Changing a minibinder against an Asgard UPF0235 protein

The target was the UPF0235 protein GF309_12370 from the Asgard group.

Target sequence: MSVSKEVIWQADAGTFLRVFVKPRSGKRNLLEEMTKNTIQLNLKSSARRGKANKELLKRVSKVLGISSGDISLVAGQRSRDKTLLIPSMEPDEIIEAFESLKEE

Starting minibinder sequence: SLEEELEEDFRSLLRIMRRAYRKFLRRHGGRPPSREAMRKLIRIFRQFFQFFPRWVREQLEERFERFERDHDHDRDEDQ

Backbone model:
């Protein structure tokens, strides 16, 4: 599956990844939707006091098989439209990890 | 507000840059970076500027220019 360069791109600092988060979701699955133009993620936590941001980093790091300290929230601290930086992984590796969630 | 959202993202950017700087120093044996290595580090940091408005980016550029002057210790007297 080909995901747009506006959603995931590689740079000198690592791979940047844009996701749209849905806080207070009743769904247990992290991946809500992945298309060419968007990756939408379900979070159980409310957006208050950074709880959704902490959940986002924790759950994404588990999917990617890396430490949550190896993912940074670069932009969107108070927005549902978030940009993450993953220095240790390339775009294809990240996309493959998210694609594995679709089988669930 | 917009100003509060930018302030939170700005603080997050500063933490990311400090972490990157510490990792950079560890890879280089803890020695102060050379001028060339510092320029590469700054190039990496500038990739984050796209997420902030122009006035924030201008403040970051000013900080980096001052940082470069401070780490270019010498040249004594100069003129």

All structures here were computed rather than measured, so every effect on binding is a prediction.

The first candidate made Asp9Gln and Ile16Tyr in the binder's first helix. The starting design could not be placed reliably on the target, so neither old residue had known contacts. The pair was predicted to be deleterious. Placement remained uncertain, leaving no structural explanation, and the starting design stayed the running best.

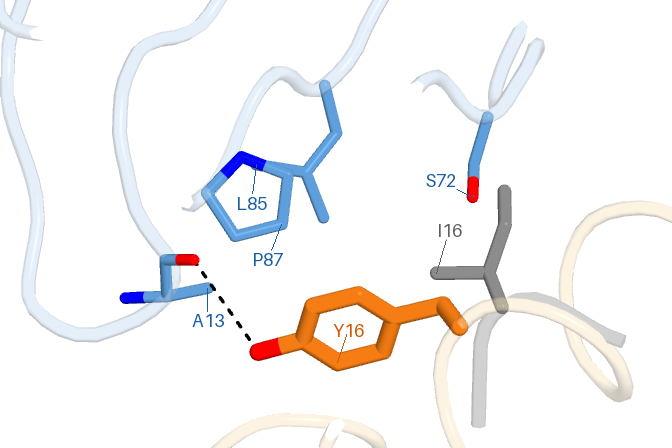
Ile16Tyr with target Ala13, Ser72, Leu85 and Pro87, showing the old side chain in gray, the new in orange and target residues in blue. Each close-up shows one of several predicted models, with close polar atoms joined by dashes; the text goes by what most predictions agree on, which may be fewer bonds.

Next came Asp9Ser and Lys23Arg in the first helix and Gln47Arg in the second, again at positions without known partners. Predicted affinity was lower. The changes added positive charge, but with no dependable model of the complex its role could not be judged.

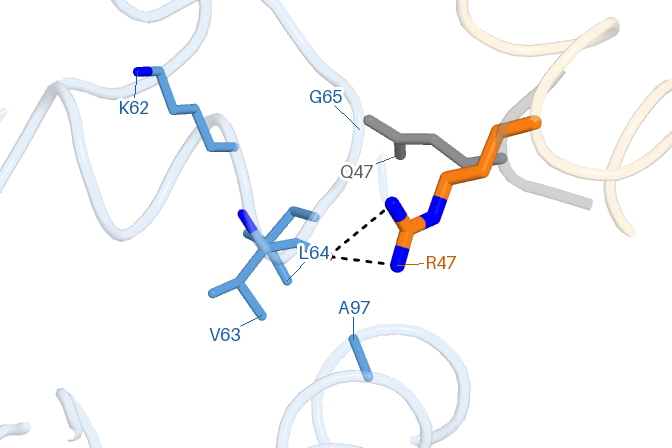
Gln47Arg with target Lys62, Val63, Leu64 and Gly65.

Arg43Thr and Ile44Val shortened neighboring second-helix residues whose contacts were also unknown. This candidate was a poorer predicted binder than the start. It too lacked a credible position on the target and was dropped.

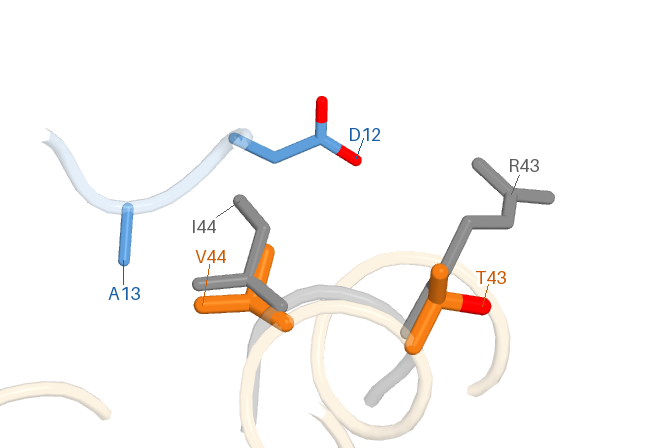
Arg43Thr and Ile44Val with target Asp12 and Ala13.

Arg19Asn and Gln47His altered a polar residue in each helix, neither with an established partner. The combination was predicted to be harmful, and the binding mode was still too uncertain to say why.

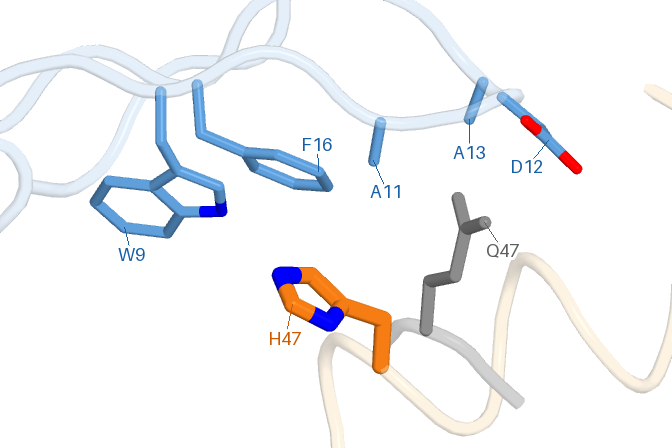
Gln47His with target Trp9, Ala11, Asp12, Ala13 and Phe16.

Gln47Glu, Phe48Leu and Trp55Tyr added an acid and reduced two aromatic side chains in the second helix, where contacts were still undefined. Predicted affinity was higher, and this candidate became the running best.

A well-defined complex now appeared. Binder Glu47 lay against target Ala11, Asp12 and Phe16 and hydrogen bonded to the backbone of Asp12 and Ala13. A carboxylate is a good acceptor for backbone NH groups, which may have outweighed the nearby negative charge of Asp12. Binder Leu48 rested on target Phe16, while binder Tyr55 made no lasting contact. No one change could be given the credit.

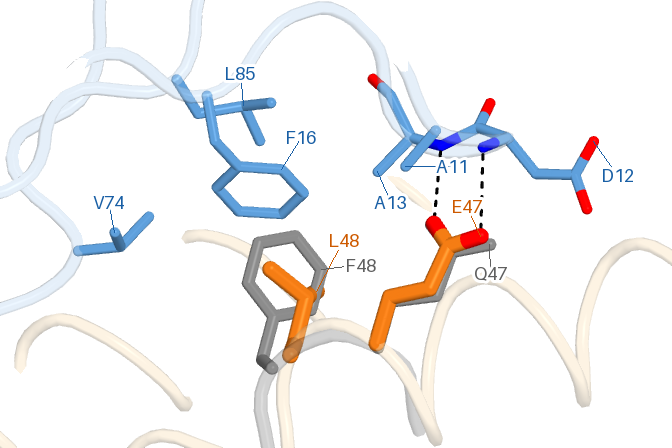
Gln47Glu and Phe48Leu with target Ala11, Asp12, Ala13, Phe16, Val74 and Leu85.

The next candidate combined Asp9Gln, Ile16Tyr and Phe51Val. In the running best, Asp9 touched target Ala75 and Gln77 and hydrogen bonded to the backbone of Gly76 and Gln77. Ile16 lay on target Ser72 and Val74, and Phe51 covered target Phe16, Val74, Ala75 and Thr83. The set was predicted to be strongly deleterious, and the binder no longer had a reliable placement. Valine probably left much of that nonpolar patch uncovered, though losing the acid or enlarging position 16 could also have mattered.

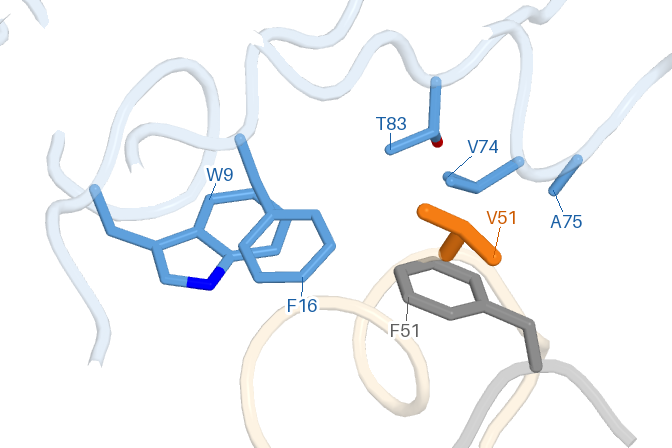
Phe51Val with target Trp9, Phe16, Val74, Ala75 and Thr83.

Ser12Asn and Ile16Val followed in the first helix. Ser12 had hydrogen bonded to target Gln77 and the backbone of Leu73, while Ile16 touched target Ser72 and Val74. The pair was predicted to be neutral and was not kept. Asn12 held on to Gln77 but lost the Leu73 bond, and Val16 kept both partners. Elsewhere, binder Glu4 lost its salt bridge to target Arg78, and binder Asp9 its contacts with Ala75 and Gly76, suggesting some tolerance along this helix.

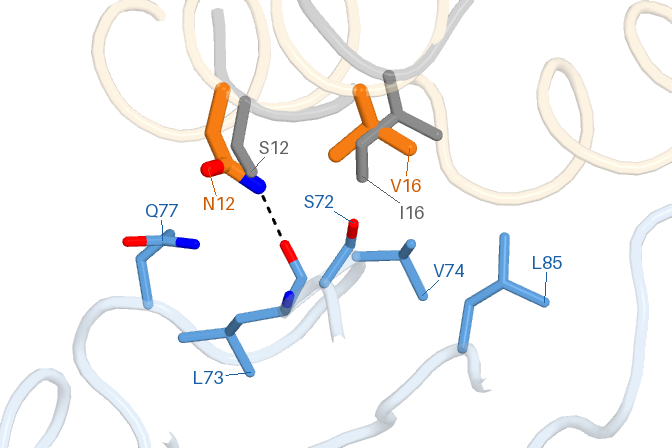
Ser12Asn and Ile16Val with target Ser72, Leu73, Val74, Gln77 and Leu85.

Glu8Ser, Asp9Ser and Phe51His were tried together. Binder Glu8 had touched target Gln77 and formed a salt bridge with Arg78, Asp9 had bound the backbone of target Gly76 and Gln77, and Phe51 had covered the nonpolar patch. The result was a much poorer predicted binder, with no trustworthy complex. Serine lacks the reach and charge of the acids, and histidine is more polar than phenylalanine, so any of these changes might have contributed.

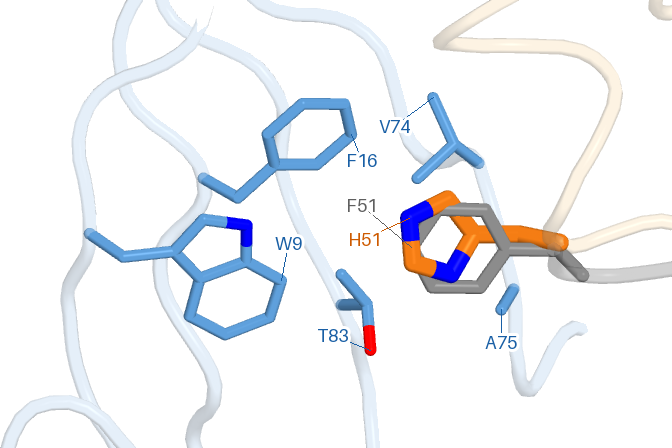
Phe51His with target Trp9, Phe16, Val74, Ala75 and Thr83.

Ile16Val returned alongside Arg18Ala and Leu60Arg. Binder Ile16 had contacted target Ser72 and Val74, whereas binder Arg18 and Leu60 had no persistent partners. Predicted affinity was much higher, making this the running best.

Val16 now touched only target Val74, and Ala18 and Arg60 stayed clear of the target. Binder Tyr55 gained contact with target Ala75 and a hydrogen bond to the Gly76 backbone, and binder Arg43 reached target Asp12, although the Glu4 salt bridge and binder Leu13's packing on Val74 were lost. Since Val16 had also appeared in a neutral candidate, the other changes may have helped indirectly, perhaps by adjusting how the helices sat together.

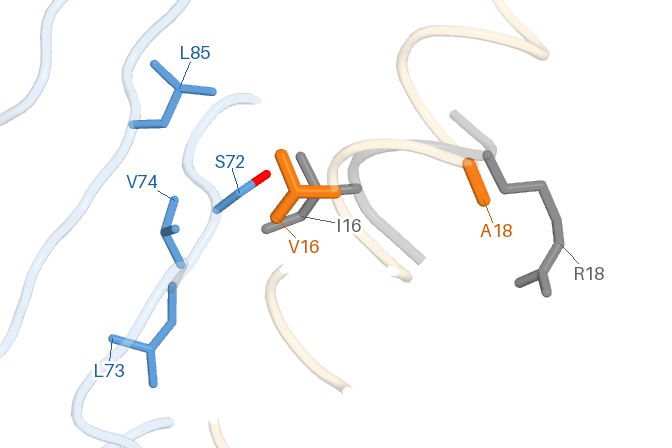
Ile16Val and Arg18Ala with target Ser72, Leu73, Val74 and Leu85.

Asp9Arg, Leu13Val and Arg15Lys all fell in the first helix. Asp9 had touched target Ala75 and bound the Gly76 and Gln77 backbone, while Leu13 only grazed target Val74 and Arg15 grazed Gln77. These changes were predicted to be harmful. Arg9 lay on Gln77 without the backbone bonds, Val13 still grazed Val74, and Lys15 had no stable contact. Binder Ser12, Val16 and Tyr55 also lost packing. Arginine cannot accept hydrogen bonds as aspartate does, a plausible cause of the decline.

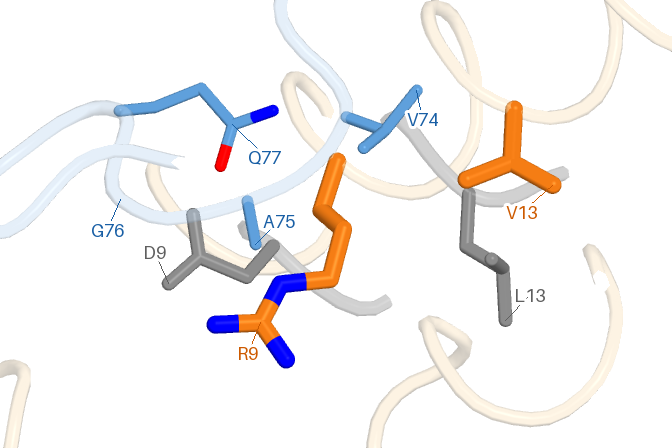
Asp9Arg and Leu13Val with target Val74, Ala75, Gly76 and Gln77.

Glu5Gln and Gln59Glu moved a negative charge from the first helix to the second. Glu5 had rested on target Arg78, and Gln59 had brushed target Ser79 and Asp81. Predicted affinity was lower. Gln5 only skimmed Arg78 and Ser79, while binder Glu59 and Glu62 both sat near target Asp81. Repulsion there may have outweighed a regained salt bridge between binder Glu4 and Arg78.

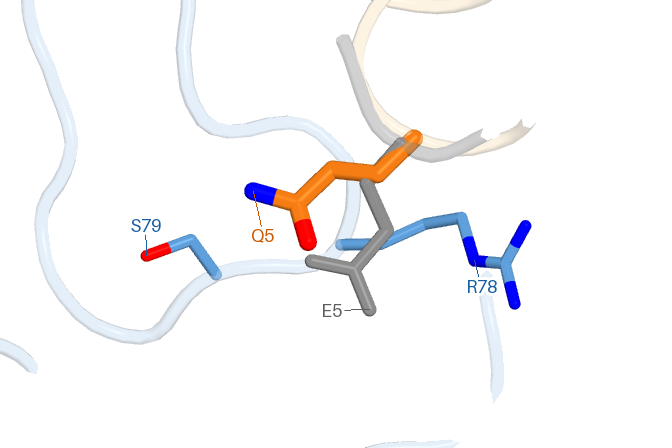
Glu5Gln with target Arg78 and Ser79.

Another candidate made Leu13Ala, Arg15Tyr and Arg19Gln. Leu13 and Arg15 had only light contact with target Val74 and Gln77, respectively, but Arg19 hydrogen bonded to target Ser72 and the backbone of Gly69. It was a far poorer predicted binder and could not be placed with confidence. The shorter, uncharged glutamine may have failed to hold Gly69, or alanine may have weakened the binder's own packing.

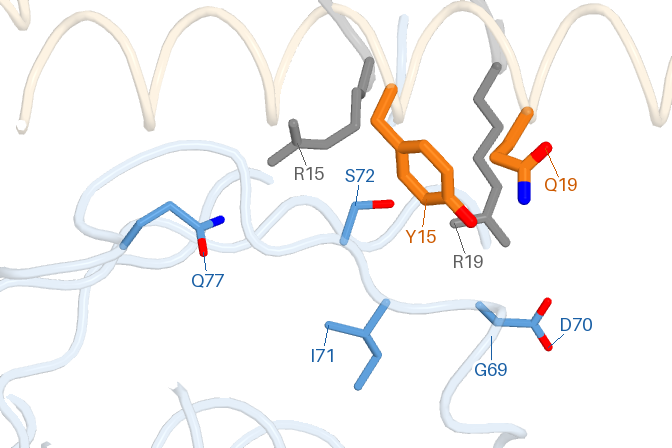
Arg19Gln and Arg15Tyr with target Gly69, Asp70, Ile71, Ser72 and Gln77.

Asp9Ile and Leu48Val put branched nonpolar residues in place of the acid bound to the target's Gly76 and Gln77 backbone and the leucine resting on target Phe16. The pair was predicted to be very harmful. The binder shifted, leaving Ile9 against Gln77 without hydrogen bonds and Val48 just brushing target Leu85. Binder Arg43 and Tyr55 lost contacts too. Gains by binder Glu5 at Arg78 and Leu13 at Val74 apparently could not compensate for loosening both helices.

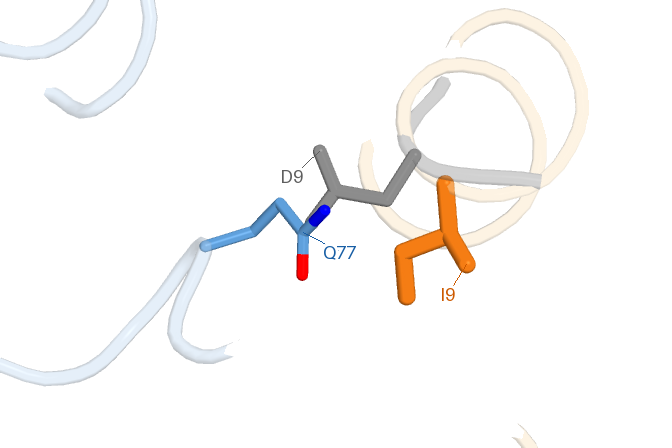
Asp9Ile with target Gln77.

Arg19Lys and Pro53Gly came next. Arg19 had hydrogen bonded to target Ser72 and the Gly69 backbone, while Pro53, in the second helix, had no regular target contact. The changes were predicted to be beneficial and entered the running best. Lys19 kept the Gly69 bond but not the one to Ser72, Gly53 stayed off the target, and binder Arg43 stopped packing against target Asp12. These contacts did not explain the gain, although replacing a rigid proline may have let the helix settle differently.

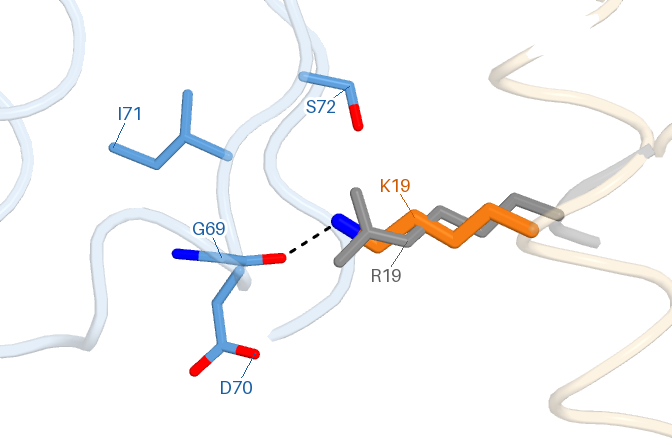
Arg19Lys with target Gly69, Asp70, Ile71 and Ser72.

Glu5Ala, Phe51Lys and Glu58Arg were then combined. Glu5 had lain on target Arg78, Phe51 had spanned target Trp9, Phe16, Val74, Ala75 and Thr83, and Glu58 had formed a salt bridge with target Arg18. Predicted affinity was much lower. Ala5 still touched Arg78, but Lys51 retained only Trp9 and Phe16. Arg58 paired with target Asp81 while sitting against the like-charged Arg18, and binder Tyr55 lost its Gly76 bond. Placing a charge on the nonpolar patch and opposing Arg18 probably cost more than binder Asp9 and Ser12 gained in new contacts.

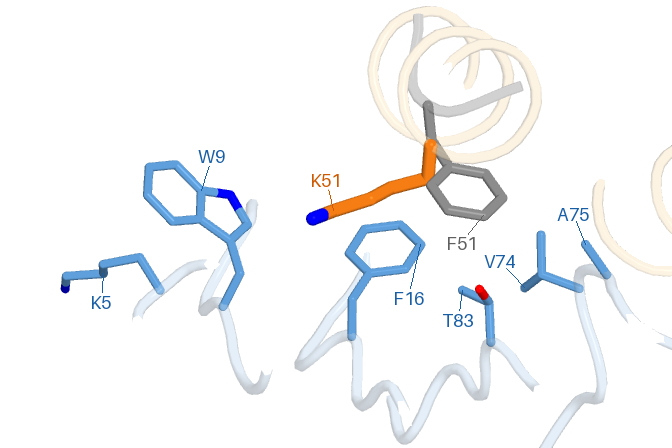
Phe51Lys with target Trp9, Phe16, Val74, Ala75 and Thr83.

Val56Ala and Glu61Arg in the second helix were joined by Asp72Gly in the binder's tail. None of the old residues had a consistent target partner. The candidate was predicted to be neutral and was set aside. The new residues also stayed off the target, which probably explained why even a charge reversal was tolerated.

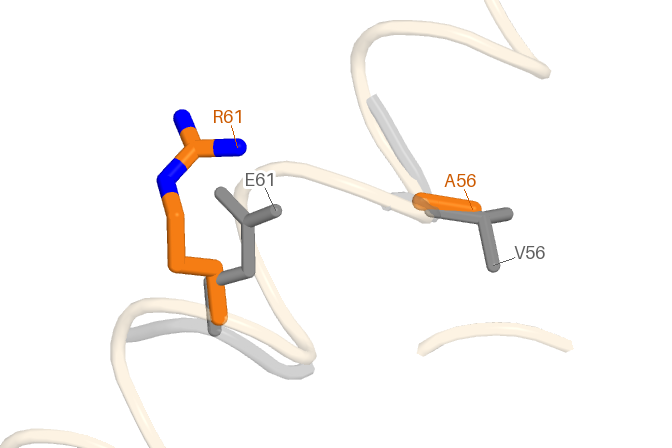
Val56Ala and Glu61Arg, with no target residue near enough to draw.

Asp9Lys, Ile44Phe and Gln79Leu altered both helices and the tail. Asp9 had bound the target backbone at Gly76 and Gln77, Ile44 had rested on target Asp12 and Ala13, and Gln79 had no stable partner. Together they were predicted to be strongly deleterious, and the modeled complex became unreliable. Lysine removed the acceptor at position 9, and phenylalanine may have crowded the target loop, but their effects could not be separated.

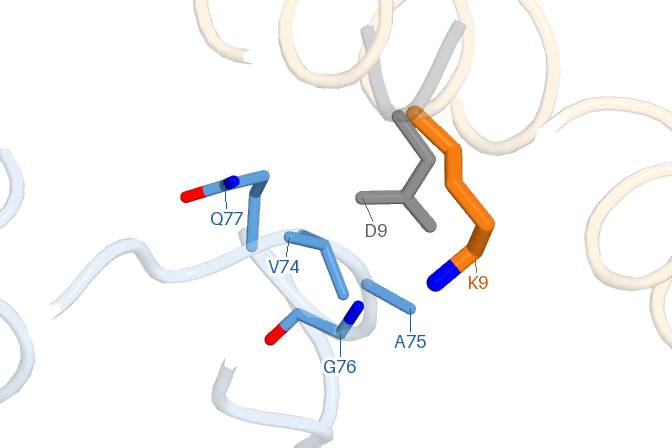
Asp9Lys with target Val74, Ala75, Gly76 and Gln77.

Glu4Ile and Asp9Glu changed two first-helix acids. In this running best, Glu4 formed a salt bridge with target Arg78, while Asp9 touched target Ala75 and bound the Gly76 and Gln77 backbone. Predicted affinity was about the same, so neither change was kept. Ile4 only brushed Arg78, and binder Glu5 lost its packing there, but Glu9 preserved the backbone bonds. Binder Ser12 gained a bond to target Leu73, and binder Val16 and Lys19 reached Ser72. This suggested that a carboxylate at position 9 mattered more than its exact length.

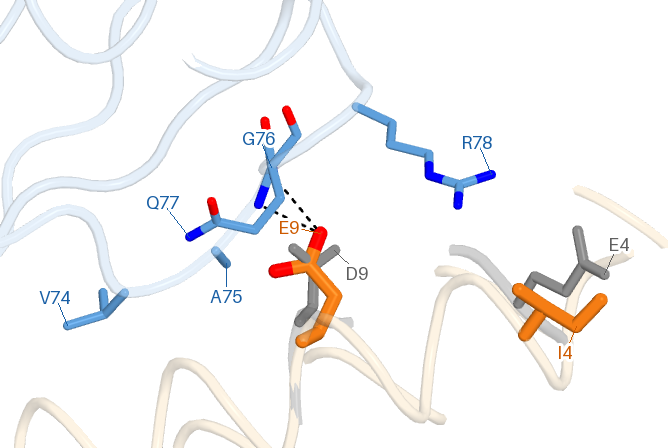
Asp9Glu and Glu4Ile with target Val74, Ala75, Gly76, Gln77 and Arg78.

Val56Ala was tried again, with Glu68Ala in the second helix and Asp70Asn in the tail, all at binder positions without lasting target contact. The set was predicted to be harmless but offered no gain and was not adopted. The replacements likewise found no partners, consistent with their lying outside the interface.

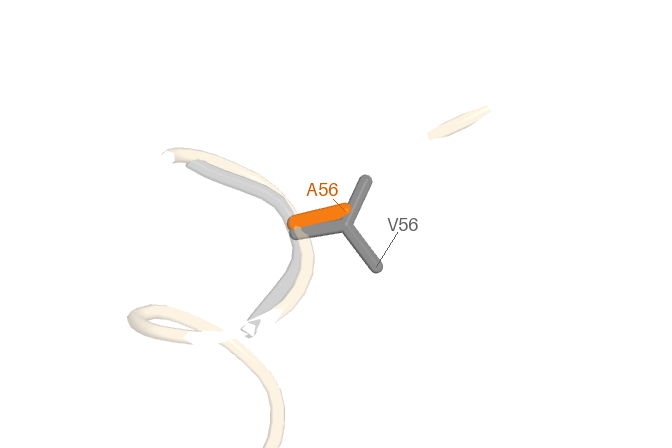
Val56Ala, with no target residue near enough to draw.

The overall best design carried Ile16Val, Arg18Ala, Arg19Lys, Gln47Glu, Phe48Leu, Pro53Gly, Trp55Tyr and Leu60Arg. It was a far better predicted binder than the start and had a confidently modeled interface.

Its sequence was: SLEEELEEDFRSLLRVMAKAYRKFLRRHGGRPPSREAMRKLIRIFRELFQFFGRYVREQREERFERFERDHDHDRDEDQ

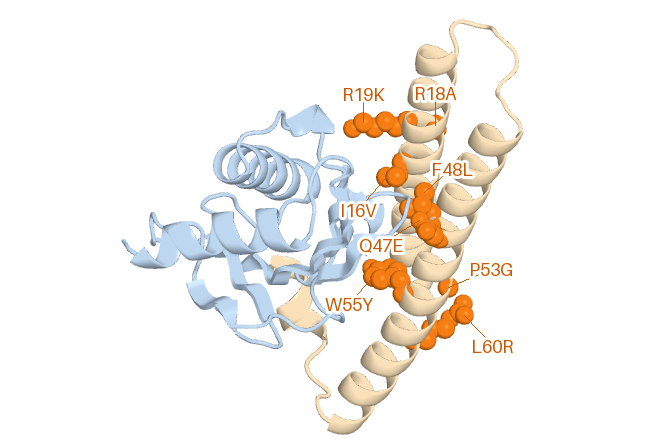
The final complex, with the target in pale blue, the binder in pale orange and side chains that differ from the start as orange spheres.

Because changes always came in groups, the lessons for single positions are inferences. The predictions favor nonpolar cover for the target's exposed strands: phenylalanine at binder position 51 over Trp9, Phe16, Val74, Ala75 and Thr83, leucine at 48 on Phe16, and valine or isoleucine at 16 on Val74.

Around that patch, they favor hydrogen bonds to the target backbone. These come from aspartate or glutamate at binder position 9 for Gly76 and Gln77, glutamate at 47 for Asp12 and Ala13, tyrosine at 55 for Gly76, and lysine or arginine at 19 for Gly69. Serine or asparagine at 12 suits target Gln77, and isoleucine at 44 fits against target Asp12 and Ala13. Complementary charges complete the modeled interface, with binder Glu4, Glu8 and Glu58 meeting target Arg78, Arg49 and Arg18, respectively, and binder Arg43 meeting target Asp12.

The predictions argue against removing the acid at binder position 9, putting a small, polar or charged residue at 51, or shortening 48. They also disfavor adding an acid beside target Asp81 or a positive charge beside target Arg18.